The target is a DUF2190 family protein from Rhodospirillales, and the sequence used here may be just one domain of it. The binder is a 72-residue minibinder.

Target sequence: MSTQIPCDADGVPIPALRLKPGGGHALAVTAASGRIGPFDPETCVVTVFATGPVLLRSGAATVTAAAGDHFFPEGVYATLSLGGAKNGRHTHLAAVRATADCLLYVSEME

Starting binder: GKIIFVKNIEEAKEIAREKLKYLKELAKGLNVAVSFDIELDGEIFDVNATMEKDGKISFDIFNDKEAFFIEE

Predicted complex (target, then binder):
């Protein structure tokens, strides 16, 4: 596990991550499913920000997004888990527009 | 979105390169990705193309029946 979480004075992990250098991504989101990835093998958390509402789905290299996938509003900066690094971790994030074409920014965290 | 008619895979790649070039300028050198749909030989394909910070480009062109992955 290469993600570095700082601890408080009692050795309890502080639940905050830092931005991974070089881990920034932008996707042009349209009616066609777009995909960002693969993320670095150690990346278990990303932040997302969309300039318009989108539908999201995380998954493997073949993931696509469609109607019925998870709604994500514009103008929100949020963290999403990709799952554990050992097994079942998602490596890609897919998106389609909910209304109009927009941009999805994704930052890998560490 | 609109389906883009292409005669061959190389045309799809050129379209993707132009879209990636534009987004790369806008995104100030981030890793960038674009997607669009094409029609090739009567079949509809999804195209997902990425350009990494170092300029390396990959193309994933697929539908329910087949997939092509190209790395440059």
């Amino acid at each position: 596990m290469s993600t570095q979480i700082p601890c408080d004075a009692d050795g309890v992990p502080i639940p905050a991550l830092r931005l991974k250098p070089g881990g920034g991504h932008a996707l042009a989101v349209t009616a066609a499913s777009g995909r960002i990835g693969p993320f670095d093998p150690e990346t278990c958390v990303v932040t997302v920000f969309a300039t318009g509402p989108v539908l999201l789905r995380s998954g493997a290299a073949t993931v696509t997004a469609a109607a019925g996938d998870h709604f994500f509003p514009e103008g929100v900066y949020a963290t999403l888990s990709l799952g554990g690094a050992k097994n079942g971790r998602h490596t890609h994030l897919a998106a389609v527009r909910a209304t109009a074409d927009c941009l999805l920014y994704v930052s890998e965290m560490e | 979105g609109k389906i883009i008619f292409v005669k061959n895979i190389e045309e799809a790649k050129e379209i993707a390169r132009e879209k990636l070039k534009y987004l790369k300028e806008l995104a100030k050198g981030l890793n960038v990705a674009v997607s669009f749909d094409i029609e090739l030989d009567g079949e509809i394909f999804d195209v997902n193309a990425t350009m990494e910070k170092d300029g390396k480009i990959s193309f994933d062109i697929f539908n329910d029946k087949e997939a092509f992955f190209i790395e440059e």

The site on the target comprises the strand from Gly24 to Ala28, the strand residues Gly34, Arg35, Leu103 and Tyr105, and loops carrying Gly22, Thr30 to Ser33, Ala61, Thr62 and Thr64. All structures and changes in binding described here are computational predictions, not observations. Each variant is compared with the template, the best design so far, and edits always refer to the binder.

The variant combining p.Leu23Phe and p.Ala33Val ranks lower than the starting design. In the template, helix residue Leu23 rests against target Ala28, while Ala33, in the first strand, pairs its backbone with target Ala26 and Ala28. The variant cannot be placed reliably, so the effect of either larger side chain is unclear.

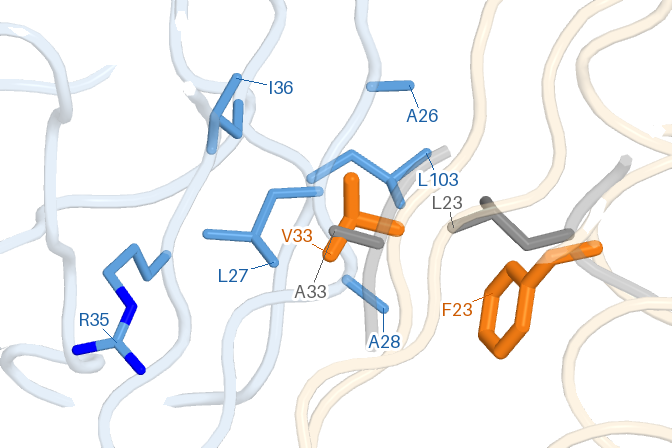
Binder edits p.Leu23Phe and p.Ala33Val near target Ala26, Leu27 and Ala28, with old side chains gray, new ones orange and target residues blue. The close-ups each come from a single predicted structure, whose polar contacts are dashed; only those that persist from model to model count as bonds in the text.

Together, p.Leu23Ile, p.Asn31Asp and p.Ser35Ile are computed to be unfavorable. Binder Asn31 hydrogen-bonds to the backbone of target Gly22 and Gly24, and binder Ser35 to that of target Ala32, Ser33 and Gly34. Neither aspartate nor isoleucine has a side-chain donor to offer, which may matter, but the variant's binding geometry is too uncertain to tell.

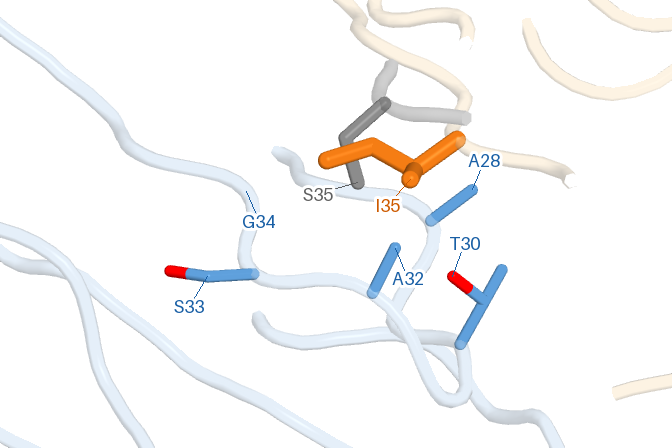
Binder edit p.Ser35Ile beside target Ala32, Ser33 and Gly34.

With p.Lys53Arg, the design ranks higher and becomes the template. This loop position lies against target Gly22 before and after. Arginine's flat guanidinium group may sit well on the exposed backbone of a glycine, although no new contact accounts for the gain.

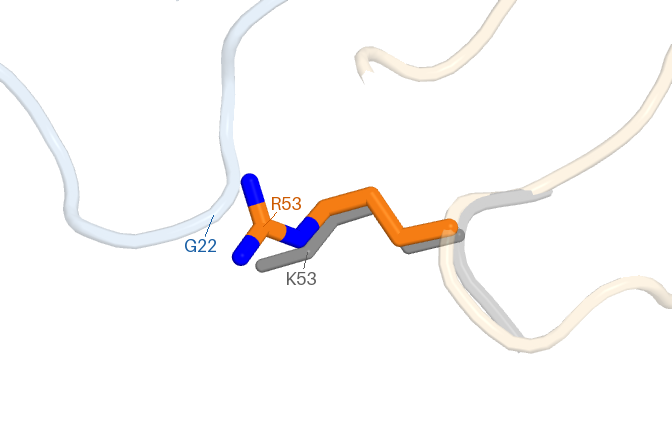
Binder edit p.Lys53Arg next to target Gly22.

The pair p.Ser35Pro and p.Arg53Met is computed to be strongly favorable, and both edits are carried forward. In the first strand, Pro35 trades serine's hydrogen bonds for packing against target Ala28, Ala32, Ser33 and Gly34. A compact, rigid ring plausibly suits this patch of small residues. Binder Met53 keeps the contact with target Gly22, and the two edits' contributions cannot be separated.

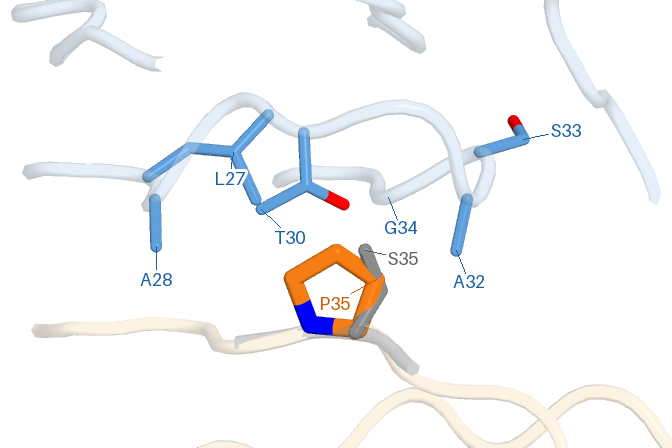
Binder edit p.Ser35Pro among target Ala28, Ala32, Ser33 and Gly34.

On its own, p.Val32Ile ranks lower. Either side chain at this strand position only grazes target Ala26. Elsewhere, binder Val34 gains contact with target Ala28 and binder Leu26 loses target Leu103, suggesting that the extra carbon shifts the helix slightly.

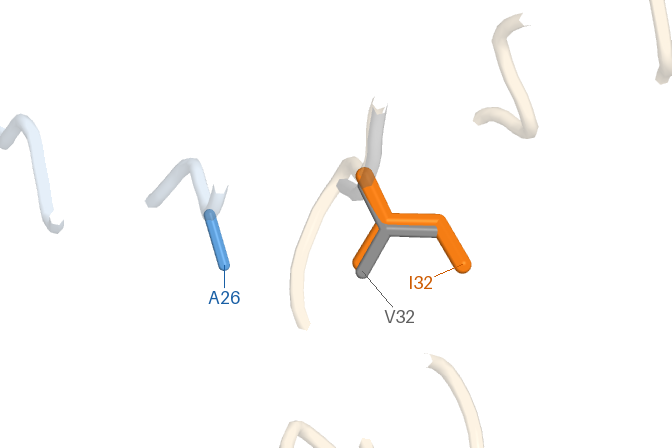
Binder edit p.Val32Ile near target Ala26.

The edit p.Ala33Tyr leaves the ranking about the same and is not kept. Tyrosine preserves the backbone pairing with target Ala26 and Ala28, hydrogen-bonds to target His25, and packs against target His25, Leu27 and Ile36. There is room for a ring here, but the added contacts bring no predicted benefit.

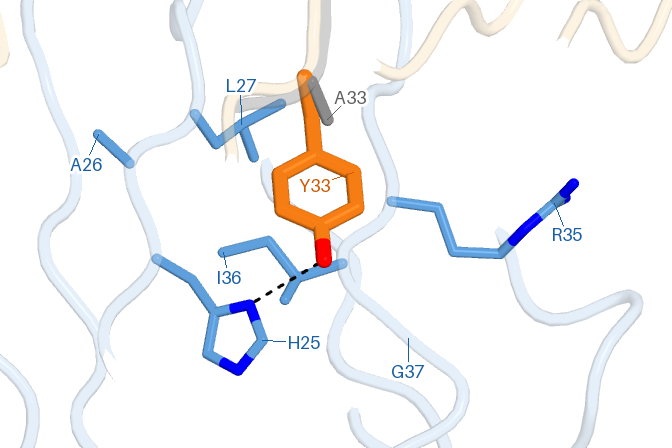
Binder edit p.Ala33Tyr alongside target His25, Leu27 and Ile36.

A variant carrying p.Ala27Leu, p.Leu30Asn and p.Asp37Ile ranks far lower. Binder Leu27 reaches target Tyr105, and binder Ile37 packs against target Ala32. In the binder's loop, however, Asn30 retains target Gly24 and His25 but loses leucine's contact with Tyr105. Binder Leu23 and Leu26 also leave target Ala28 and Leu103, so disrupted hydrophobic packing may outweigh the additions.

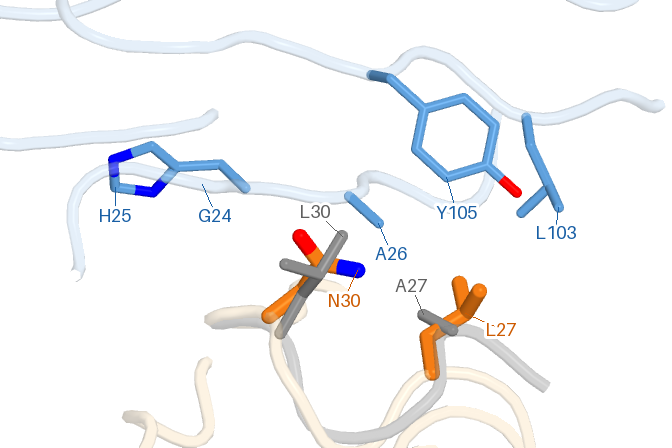
Binder edits p.Ala27Leu and p.Leu30Asn near target Gly24, His25, Leu103 and Tyr105.

Combining p.Ala27Ile, p.Asp37Asn and p.Asp60Leu is computed to be strongly unfavorable. In the template, binder Ala27 and Asp37 just brush target Ala26 and Ala32, respectively, while Asp60 in the third strand forms a salt bridge with target Arg35. Leucine cannot make that bridge, and a branched isoleucine could crowd the helix, but no dependable model of the complex emerges to support either explanation.

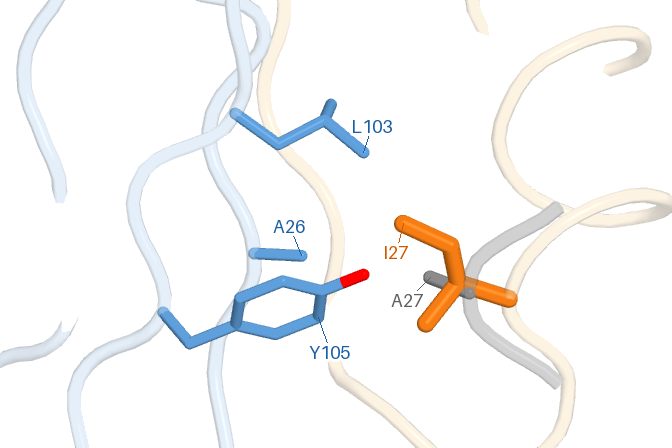
Binder edit p.Ala27Ile near target Ala26, Leu103 and Tyr105.

With p.Phe36Val, the design ranks lower. The first strand loses its faint contact with target Ala32, while binder Leu23 picks up target Leu103 and binder Val34 picks up target Ala28. These contacts do not explain the decline; the large ring may help support the binder's own fold.

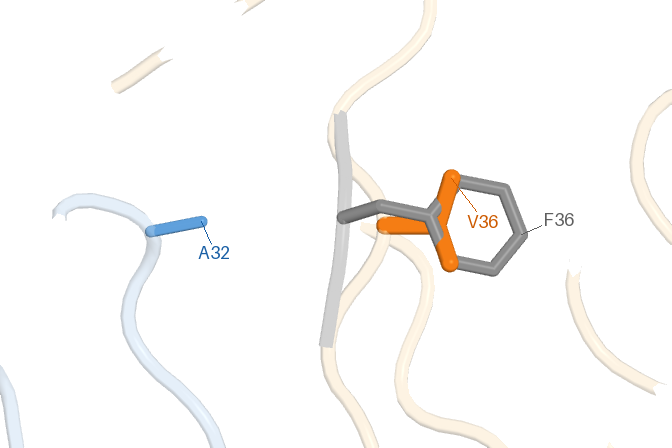
Binder edit p.Phe36Val near target Ala32.

The edit p.Lys2Asn is computed to be roughly neutral, and the template stays. Neither residue at this terminal loop position makes lasting contact with the target. Binder Asn48 stops packing against target Arg35, with no evident cost.

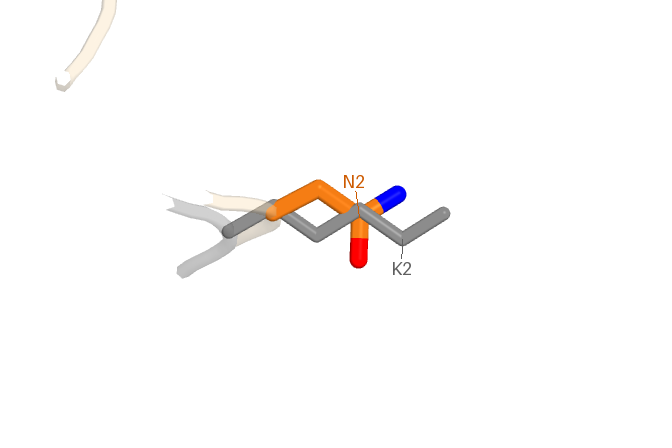
Binder edit p.Lys2Asn, with no target residue close enough to draw.

Paired, p.Val32Leu and p.Asn48Asp rank far below the template. Binder Val32 has only a marginal contact with target Ala26, whereas Asn48, in the second strand, hydrogen-bonds to the backbone of target Arg35. Aspartate could complement the arginine's charge but lacks the amide donor. The variant's position on the target is uncertain, and neither edit can be singled out.

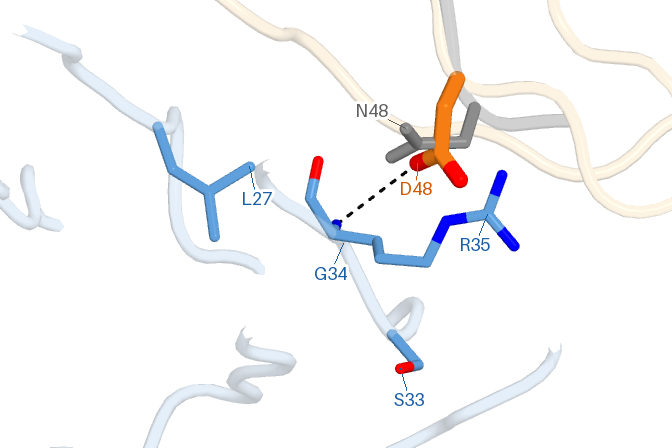
Binder edit p.Asn48Asp beside target Gly34 and Arg35.

The combination of p.Pro35Thr and p.Asn48Trp is computed to be highly unfavorable. Binder Thr35 only skims target Thr30, Ala32, Ser33 and Gly34, in place of proline's close fit. Binder Trp48 still lies against target Arg35 but gives up the hydrogen bond to its backbone. Either loss could contribute.

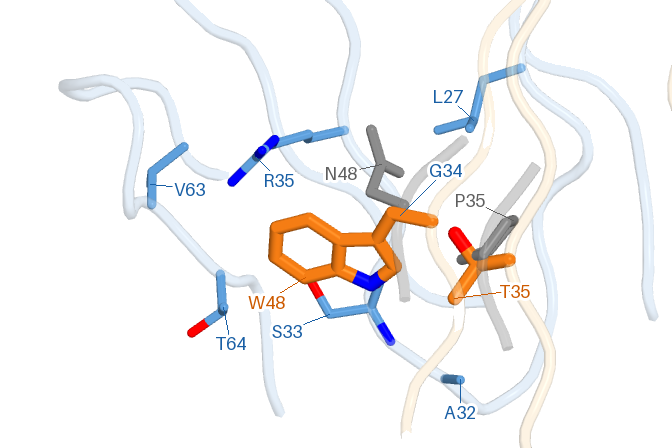
Binder edits p.Pro35Thr and p.Asn48Trp around target Ala32, Ser33, Gly34 and Arg35.

The variant with p.Asp46Asn, p.Met53Arg and p.Asp60Trp ranks higher and takes over as the template. Asp46, in the second strand, has no stable target contact, but Asn46 hydrogen-bonds to target Arg35 and the backbone of target Ser33. Binder Trp60 exchanges the salt bridge for packing against target Ala61 and Thr62, and binder Phe62 also gains target Thr62. Binder Arg53 stays against target Gly22. The new hydrogen bonds and aromatic packing appear to outweigh the lost charge pair, though the credit belongs to the set.

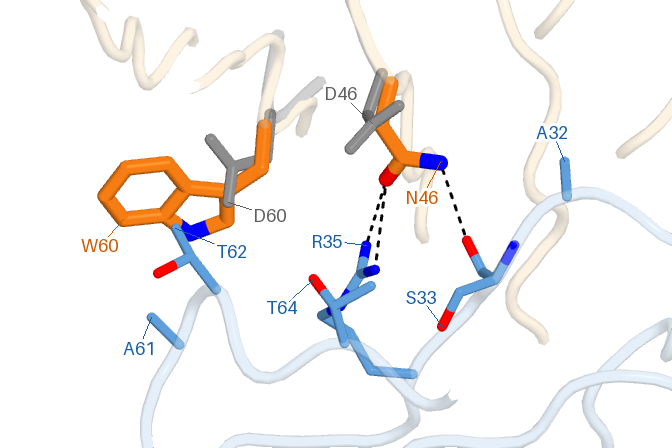
Binder edits p.Asp46Asn and p.Asp60Trp near target Ser33, Arg35, Ala61 and Thr62.

Making p.Val32Ile together with p.Phe36Leu leaves the ranking essentially unchanged, and neither is retained. Both positions keep their slight contacts, with target Ala26 and Ala32 respectively. Binder Asn48 gains a hydrogen bond to target Arg35, while binder Leu23 and Leu26 lose target Ala28 and Leu103. These changes may cancel. Since Ile32 alone ranks lower on an earlier template, its effect seems to depend on its surroundings.

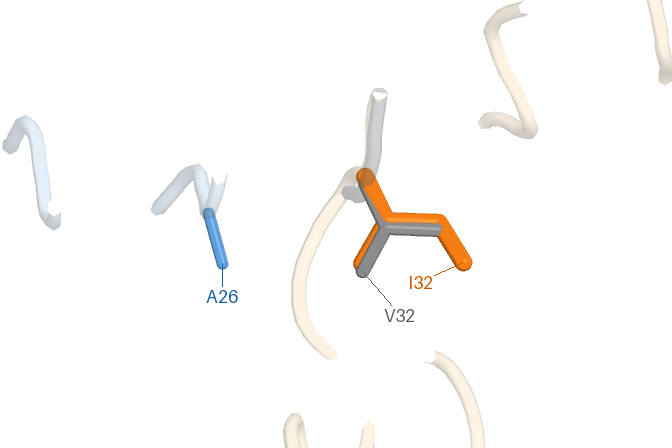
Binder edit p.Val32Ile beside target Ala26.

The design ranks much lower with p.Lys24Arg, p.Leu30Ala and p.Trp60Glu. Helix position 24 remains out of steady contact. Binder Ala30 only grazes target Gly24, where leucine covers Gly24, His25 and Tyr105. Binder Glu60 restores a salt bridge to target Arg35, but the tryptophan packing disappears, along with the hydrogen bonds from binder Asn46 and the contact of binder Phe62 with that arginine. The bridge and some new packing elsewhere apparently cannot compensate.

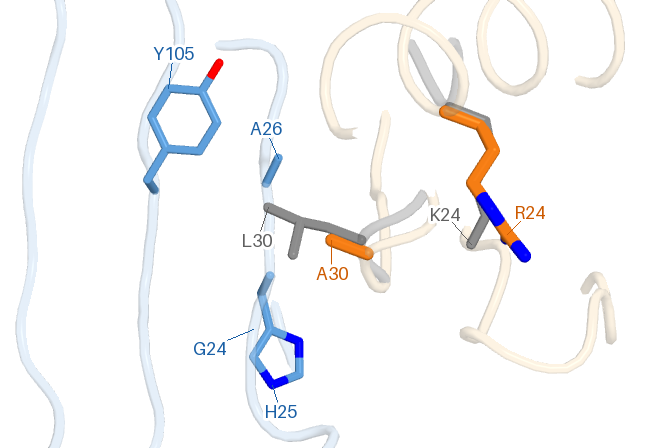
Binder edits p.Lys24Arg and p.Leu30Ala, with target Gly24, His25 and Tyr105.

The edits p.Leu30Phe, p.Asn31Asp and p.Ala33Ile are jointly computed to be very unfavorable. Binder Phe30 adds contact with target Ala26, binder Ile33 adds target Leu27 and Ile36, and the strand pairing survives. Binder Asp31, however, loses the side-chain hydrogen bonds to the backbone of target Gly22 and Gly24, as well as the packing against His25. A carboxylate facing backbone carbonyls is a plausible cause, although binder Leu23, Asn46 and Trp60 also lose contacts.

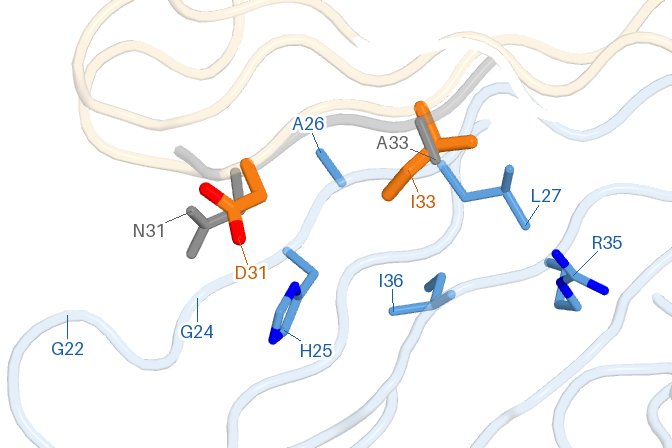
Binder edits p.Asn31Asp and p.Ala33Ile along target Gly22, Gly24, His25, Leu27 and Ile36.

A variant with p.Ala33Gln, p.Pro35Val and p.Phe62Met ranks far lower. Binder Gln33 keeps the backbone pairing and reaches target Leu27 and Ile36, and Met62 in the third strand retains phenylalanine's partners, target Arg35 and Thr62. Binder Val35 loses target Ala28. Binder Asn48 gains contacts with target Ser33 and Gly34, while binder Asn46 loses its bond to target Arg35. Removing proline may loosen the fit, but that edit is not isolated.

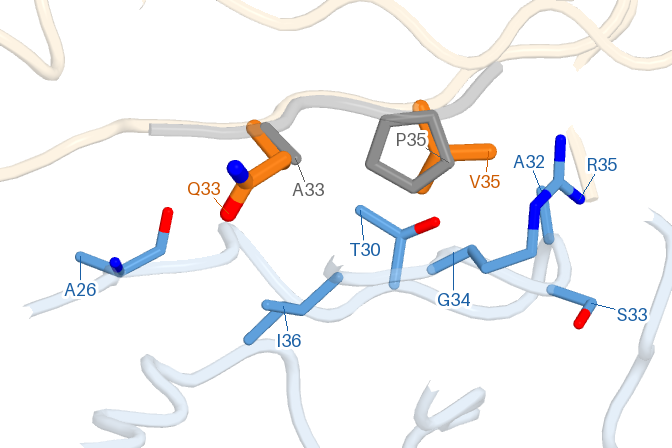
Binder edits p.Ala33Gln and p.Pro35Val near target Ala26, Ala32, Ser33, Gly34 and Ile36.

The best design carries p.Ser35Pro, p.Asp46Asn, p.Lys53Arg and p.Asp60Trp. It ranks far higher than the start, and its interface is predicted with confidence.

Final binder: GKIIFVKNIEEAKEIAREKLKYLKELAKGLNVAVPFDIELDGEIFNVNATMERDGKISFWIFNDKEAFFIEE

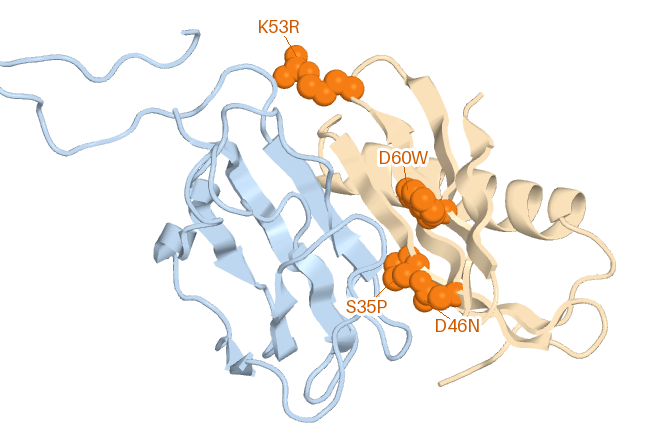
The final complex, with the target pale blue, the binder pale orange and side chains that differ from the start shown as orange spheres.

For this target, the predictions favor a binder that pairs a strand, through positions 31 and 33, with the backbone of target Gly24, Ala26 and Ala28. Alanine suffices at binder position 33, and proline at 35 fits the small residues around target Ser33. Asparagines at binder positions 31, 46 and 48 supply neutral amides to the backbone of target Gly22, Gly24, Ser33 and Arg35. Binder Leu23, Leu26 and Leu30 provide hydrophobic cover for target Ala28, Leu103 and Tyr105, respectively. Aromatic side chains at binder positions 60 and 62 pack around target Thr62, and arginine is preferred to lysine at 53, against target Gly22.

The predictions disfavor valine at binder position 36 and, on evidence from combined edits only, aspartate at 31 or 48, a small or polar residue at 30, and threonine or valine in place of Pro35. A salt bridge to target Arg35 appears dispensable, and extra contacts alone do not ensure stronger predicted binding.